Researcher: The target is galectin from Mizuhopecten yessoensis: MPIPGDMTAGRIVTISGTPRTGCKRFTINLECVKTAIKDIAFHIDVRMQRLGHSHQVIRNSCIRGRWGDEEKHVPYFPFQANASFDITILSEHDMFKVAVNNQHFTEFYHRMLKLDRINVINISGDVQLTKISFQ

The starting nanobody, numbered sequentially along its chain, is: QVQLQESGGGLVQAGGSLRLSCAASGTSLRDYIPGWYRQAPGKEREFVATINAEGDTLYADSVKGRFTISRDNAKNTVYLQMNSLKPEDTAVYYCAVRPASSGRKLYWGQGTQVTVSS

Structure prediction before any mutation:
């Protein structure tokens, strides 16, 4: 969906939703989409616990077709199937700050620096969305 | 291991210019995103400017149009050209680098004092 405006410093996106029963994965992307080119400035990949694997929240970027290094460290795992969440993404000059349920979660230093070109939020996977708001 | 050496700070009158340099050793800056930060007395350290390997730049609003960040990968050095300096630009300026693909590990220089007199 289009972002009204952009993601320059001071902008806030809030995503409210609930992972469905049996959810294995959902993703949130902040994207720079123009013509035939799509860059993912900020990729959040929530992986619920499954057979043989721990739950993870993987952050990355995909710029000019190249994925960067995954950032996997999390202070806690805040998502549960059938439990509602609020994800807040604050853009600062040098990083995105992410909170979940009004508690600081992680930081992601900007890799794609043209923040004024971030124009799409894309949310996919086994999640029921209730609200996406922009400030 | 990355080591950073800043230089170019000093005392300058308002309206003047300074050029800060940050020489890196122990690795190549090609794999890093360098930036400049500053800390005025009694204030939190704040972002000033950053530049990626493609040459894209990002500036704090307070310095946009007056400061220019650049890099010279052959010299393993990052620069900050500061023009039209104001007394509120007085601070210790820090060079920092982070791996281009990782946002949580910053390597910091020791800082260089910039003082802008009115």
């Amino acid at each position: 969906m289009p972002i009204p405006g952009d993601m320059t410093a001071g902008r806030i996106v809030t995503i409210s939703g609930t992972p469905r029963t049996g959810c294995k994965r959902f993703t949130i992307n902040l994207e720079c989409v123009k013509t035939a080119i799509k860059d993912i400035a900020f990729h959040i990949d929530v992986r619920m616990q499954r057979l043989g694997h721990s739950h993870q929240v993987i952050r990355n970027s995909c710029i000019r077709g190249r994925w960067g290094d995954e950032e996997k460290h999390v202070p806690y795992f805040p998502f549960q199937a059938n439990a509602s969440f609020d994800i807040t993404i604050l853009s600062e000059h040098d990083m995105f700050k992410v909170a979940v349920n009004n508690q600081h979660f992680t930081e992601f230093y900007h890799r794609m620096l043209k923040l004024d070109r971030i124009n799409v939020i894309n949310i996919s996977g086994d999640v029921q969305l209730t609200k996406i708001s922009f400030q | 291991q990355v080591q950073l050496q800043e230089s170019g700070g000093g005392l300058v009158q308002a309206g003047g210019s300074l050029r800060l340099s940050c020489a890196a050793s122990g690795t190549s800056l090609r794999d890093y995103i360098p930036g400049w930060y500053r800390q005025a007395p009694g204030k939190e350290r704040e972002f000033v400017a950053t530049i990626n390997a493609e040459g894209d730049t990002l500036y704090a609003d307070s310095v946009k149009g007056r400061f220019t960040i650049s890099r010279d990968n052959a010299k393993n050095t990052v620069y900050l050209q500061m023009n039209s300096l104001k007394p509120e630009d007085t601070a210790v300026y820090y060079c920092a680098v982070r791996p281009a693909s990782s946002g949580r590990k910053l390597y910091w220089g020791q800082g260089t004092q910039v003082t802008v007199s009115s």

Modeller: All structures and binding effects here come from prediction rather than measurement.

Researcher: What does p.Ser102Tyr do? This CDR3 serine only grazes the target's Glu71 and Arg111.

Modeller: It is predicted to destabilize the complex, so the starting design remains the incumbent. The tyrosine rests against target Asp69, but its ring may be too bulky beside that loop.

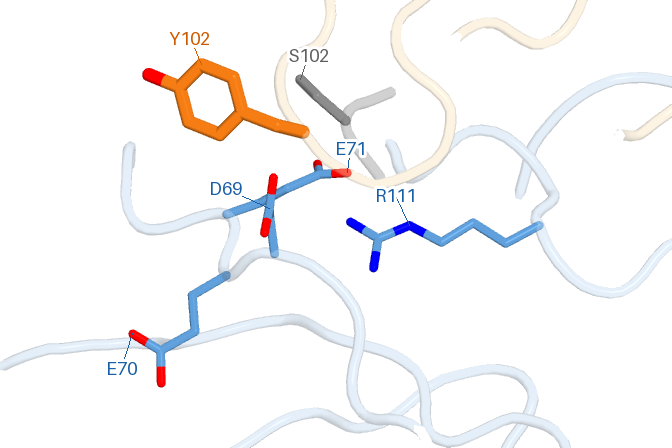
The p.Ser102Tyr edit near Asp69, Glu71 and Arg111, with the old side chain gray, the new one orange and target residues blue. Here and below, any dashes link polar atoms that lie close in one sampled model; only those that persist from model to model count as bonds in the text.

Researcher: What about p.Asp56Tyr with p.Leu106Phe? In CDR2, Asp56 lies against target Leu113 and Lys114, forming a salt bridge with the lysine. In CDR3, Leu106 contacts target Tyr109.

Modeller: Together they are predicted to stabilize the complex, and both enter the incumbent. Tyr56 trades the salt bridge for a hydrogen bond to target Asp116 while keeping the packing, and Phe106 meets Tyr109. Binder Ile33 gains target Arg111, and binder Arg104 gains target Glu71 and Glu107, although the nanobody's Tyr37, Thr50 and Ser101 each lose a contact. Broader aromatic surfaces may help, but neither edit can be credited alone.

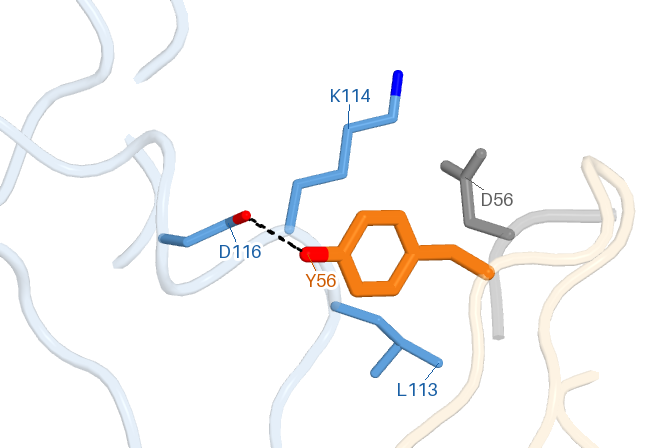
The p.Asp56Tyr edit beside target Leu113, Lys114 and Asp116.

Researcher: Take p.Tyr56Arg with p.Gly103Gln. Tyr56 has the contacts just described, while Gly103 in CDR3 brushes target Tyr109 and Arg111.

Modeller: This variant is predicted to destabilize the complex severely, and no reliable binding arrangement emerges. Arginine might be repelled by target Lys114, or glutamine might crowd the loop.

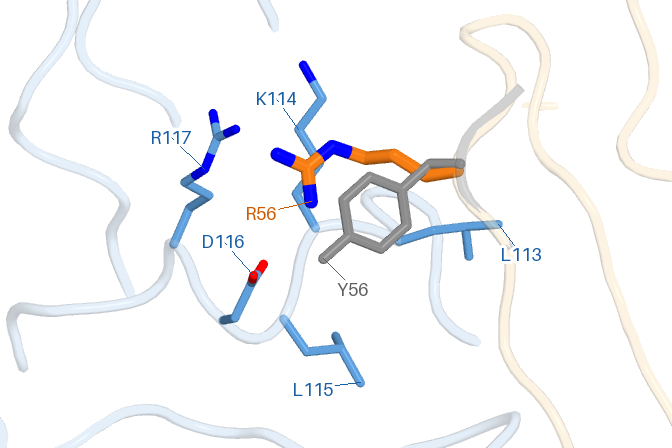
The p.Tyr56Arg edit, overlaid on the incumbent's pose, near target Leu113, Lys114 and Asp116.

Researcher: And p.Ile33Val with p.Tyr59Asp? Ile33 in CDR1 leans on target Arg111, and the backbone of Tyr59 in CDR2 hydrogen-bonds to target His93.

Modeller: The pair is predicted to destabilize the complex. Asp59 keeps the backbone bond, but Val33 makes no consistent contact. Valine may be too short, though the added negative charge could also matter.

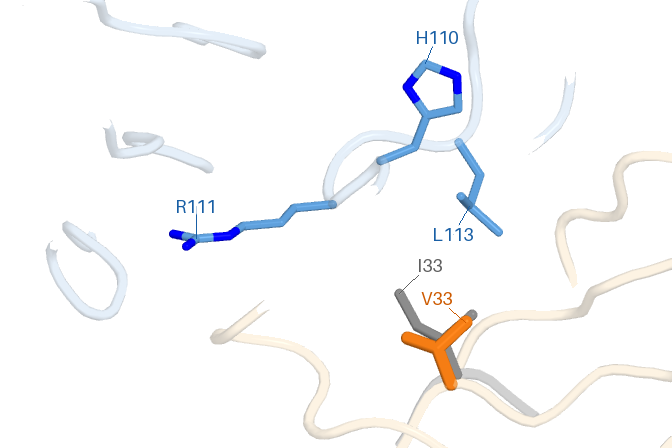
The p.Ile33Val edit near target His110, Arg111 and Leu113.

Researcher: In CDR2, Ile51 hardly reaches target Leu113, whereas Asn52 sits against it. How do p.Ile51Trp and p.Asn52Tyr fare?

Modeller: They are predicted to destabilize the complex greatly. Tyr52 touches target Leu113 and Lys114, while Trp51 finds no stable partner. Binder Ile33 shifts from Arg111 to Leu113, and binder Leu58 and Arg104 lose their links to target Leu115 and Thr106, respectively. Two large rings may disturb how the loops sit.

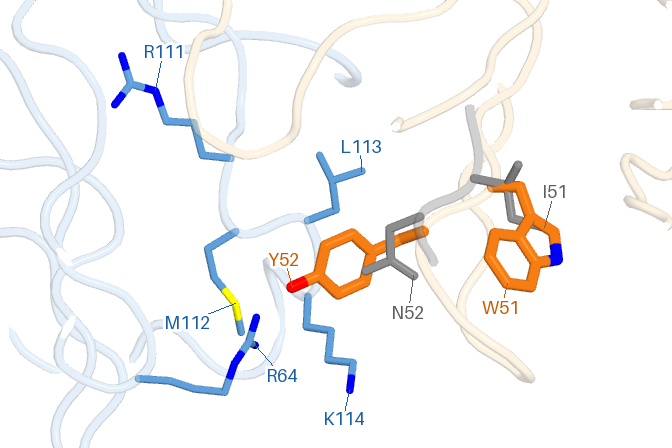
The p.Ile51Trp and p.Asn52Tyr edits near target Arg111, Leu113 and Lys114.

Researcher: What happens with p.Phe106Asn alone, replacing the ring that meets target Tyr109?

Modeller: That edit is predicted to destabilize the complex. Asparagine scarcely reaches Tyr109, and binder Arg104 loses its hydrogen bond to target Thr106, though binder Tyr37 regains one to target Asp94. A small polar group probably cannot replace the nonpolar packing.

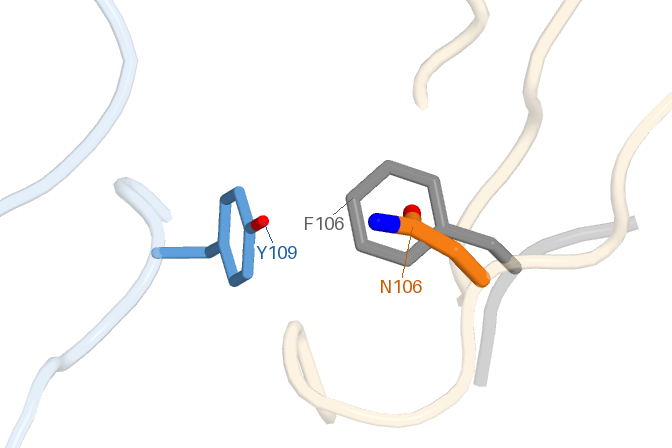
The p.Phe106Asn edit beside target Tyr109.

Researcher: Consider p.Ile33Glu with p.Asn52Leu, whose original residues contact target Arg111 and Leu113, respectively.

Modeller: Here the changes are predicted to destabilize the complex sharply, leaving no trustworthy pose. Glutamate near arginine sounds attractive, but burying a charge can cost more than pairing returns. Leu52 could equally be responsible.

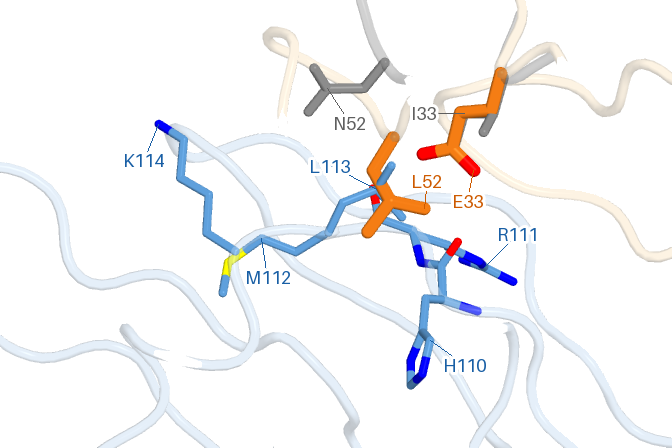
The p.Ile33Glu and p.Asn52Leu edits, superimposed on the incumbent's pose, near target Arg111 and Leu113.

Researcher: How about p.Leu58Phe with p.Arg98His? Leu58 in CDR2 nestles against target Leu113 and Leu115. Arg98 in CDR3 lies on target Tyr109 and hydrogen-bonds to the backbone of His110.

Modeller: The combination is predicted to destabilize the complex heavily, and its placement is too uncertain to assign contacts. Histidine may lack arginine's reach, and phenylalanine may fit poorly.

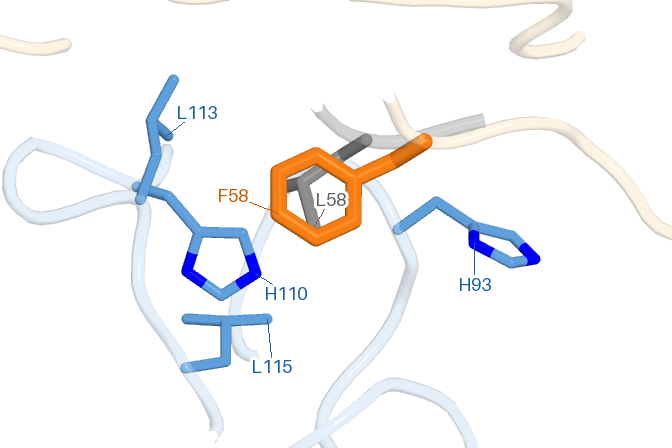
The p.Leu58Phe edit near target His93, Leu113 and Leu115.

Researcher: Suppose p.Leu58Phe comes with p.Tyr59Arg instead, changing the residue on those target leucines and its neighbor, backbone-bonded to His93.

Modeller: This too is predicted to destabilize the complex greatly. Phe58 touches target His93 and both leucines, Arg59 keeps the backbone bond, and binder Ile33 slides from Arg111 to Leu113. These contacts don't explain the loss. Phe58 is suspect in both variants, but is not isolated in either.

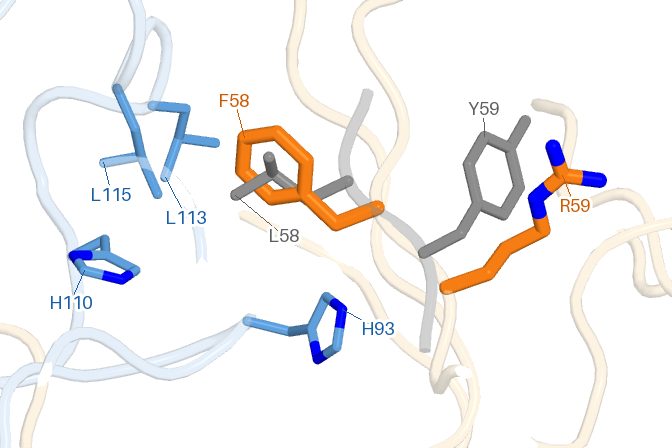
The p.Leu58Phe and p.Tyr59Arg edits near target His93, Leu113 and Leu115.

Researcher: What of p.Tyr59Ile alone, at that same backbone contact with target His93?

Modeller: It is predicted to leave the stability of the complex about unchanged, so the incumbent keeps Tyr59. The hydrogen bond persists, presumably because it needs no particular side chain.

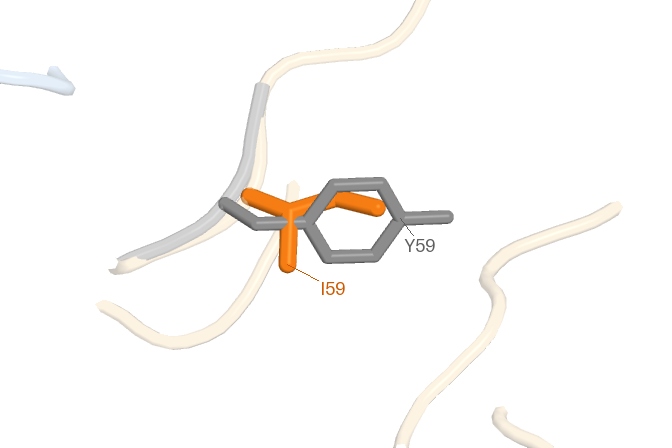
The p.Tyr59Ile edit, with no target residue near enough to draw.

Researcher: What follows from p.Ile33Trp with p.Phe106Met, replacing the partners of target Arg111 and Tyr109?

Modeller: The variant is predicted to destabilize the complex substantially. Trp33 spans Arg111 and Leu113, but Met106 has no dependable contact. The nanobody's Tyr37 and Thr50 recover contacts, while its Leu58 leaves target Leu115 and its Arg104 loses the backbone of target Glu107. The missing ring, the added bulk or both may be responsible.

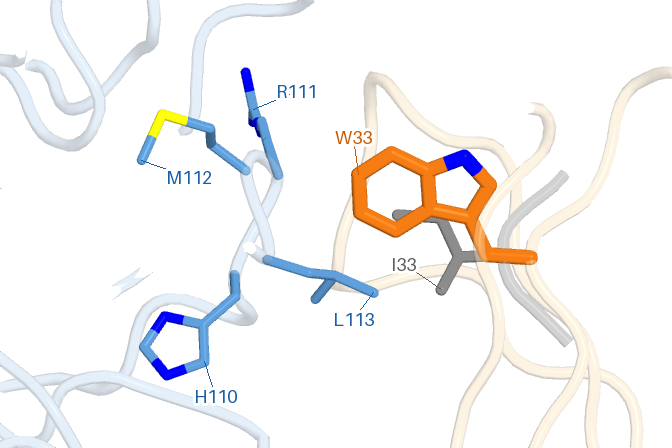
The p.Ile33Trp edit near target Arg111 and Leu113.

Researcher: What about p.Tyr56Leu with p.Arg104Lys? Tyr56 engages target Leu113, Lys114 and Asp116. Arg104 in CDR3, despite lying near target Arg59, forms salt bridges with Glu71 and Glu107 and hydrogen bonds with Thr106 and the Glu107 backbone.

Modeller: Those edits are predicted to destabilize the complex profoundly, with no convincing pose. Lysine keeps the charge but may not sustain arginine's branched network, and leucine has no hydroxyl for Asp116.

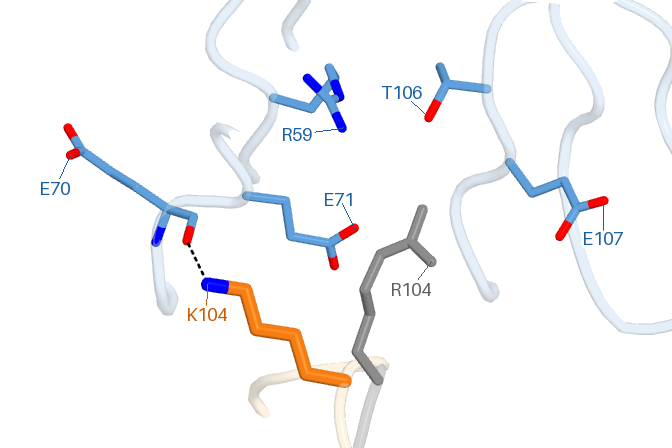
The p.Arg104Lys edit near target Arg59, Glu71, Thr106 and Glu107.

Researcher: And p.Ile33Trp with p.Gly103Tyr? Ile33 rests on target Arg111, which Gly103 only skims, along with Tyr109.

Modeller: Jointly they are predicted to destabilize the complex drastically, and the nanobody cannot be placed with confidence. Two big rings near Arg111 may simply not fit.

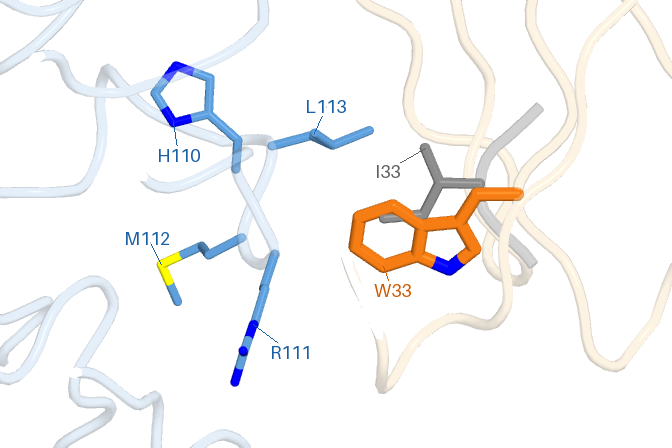
The p.Ile33Trp edit near target His110, Arg111 and Leu113.

Researcher: Take p.Leu58Ile with p.Ser102Ala. Leu58 contacts target Leu113 and Leu115. Ser102 now touches target Asp69 and bonds through its backbone to Arg111.

Modeller: This pair is predicted to stabilize the complex, and both edits join the incumbent. Ile58 keeps the leucines and adds target His93, while Ala102 stays against Asp69 without the backbone bond. Compact nonpolar side chains may fit more snugly, though their contributions cannot be separated.

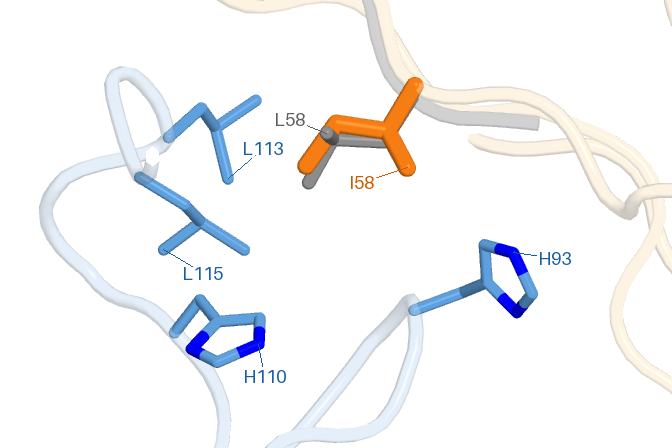
The p.Leu58Ile edit near target His93, Leu113 and Leu115.

Researcher: What does p.Pro34Leu do? This CDR1 proline has no regular contact with the target.

Modeller: It is predicted to stabilize the complex and is carried forward. Leu34 makes no regular contact either, but binder Tyr37 regains its hydrogen bond to target Asp94. That bond also appears in less favorable variants, so the benefit may come indirectly, through the nanobody's own backbone or packing.

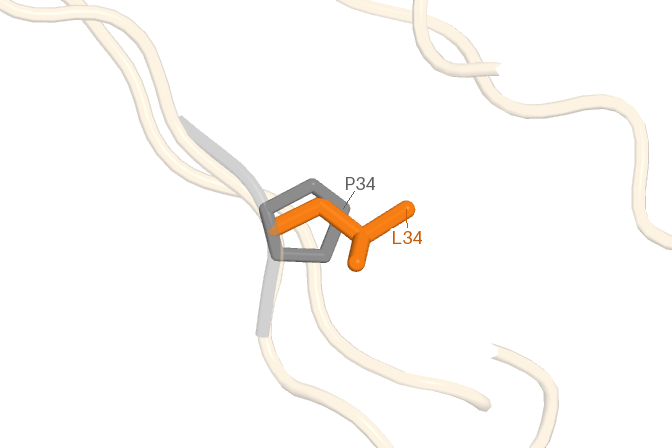
The p.Pro34Leu edit, with no target residue within drawing range.

Researcher: Which design comes out best overall?

Modeller: The incumbent, carrying p.Pro34Leu, p.Asp56Tyr, p.Leu58Ile, p.Ser102Ala and p.Leu106Phe. It is predicted to stabilize the complex greatly relative to the start, with a confidently modelled interface: QVQLQESGGGLVQAGGSLRLSCAASGTSLRDYILGWYRQAPGKEREFVATINAEGYTIYADSVKGRFTISRDNAKNTVYLQMNSLKPEDTAVYYCAVRPASAGRKFYWGQGTQVTVSS

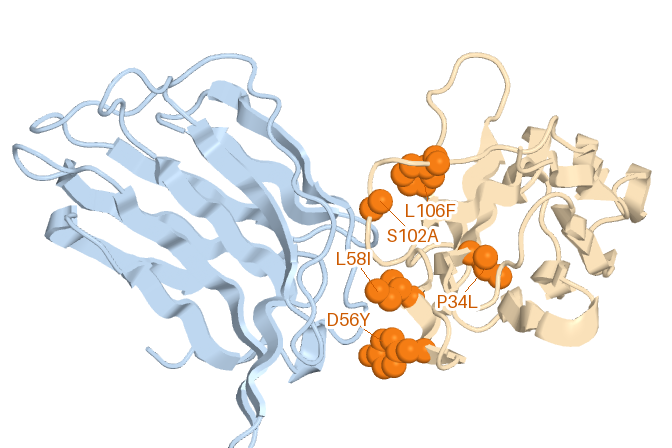
The whole final complex, with the target pale blue, the binder pale orange and the changed side chains as orange spheres.

Researcher: What does this target want from a binder?

Modeller: The predictions favor surrounding target Leu113 with binder Ile33, Thr50, Asn52, Tyr56 and Ile58, with an aromatic hydroxyl at 56 reaching Asp116 and a compact aliphatic group at 58 meeting His93 and Leu115. In the framework, Tyr37, Phe47 and Asp61 hold target His93 and Asp94, and leucine is preferred to proline at CDR1 position 34.

In CDR3, they favor a ring at 106 against target Tyr109, a small residue at 102 beside Asp69, Arg98 reaching the His110 backbone, and Arg104 bridging Glu71 and Glu107.

They disfavor tyrosine at binder position 102 and asparagine at 106. Less certainly, since the edits come in pairs, they argue against rings at 33, 51, 52 or 58, charge at 33 or 59, and replacing Tyr56, Arg98, Gly103 or Arg104.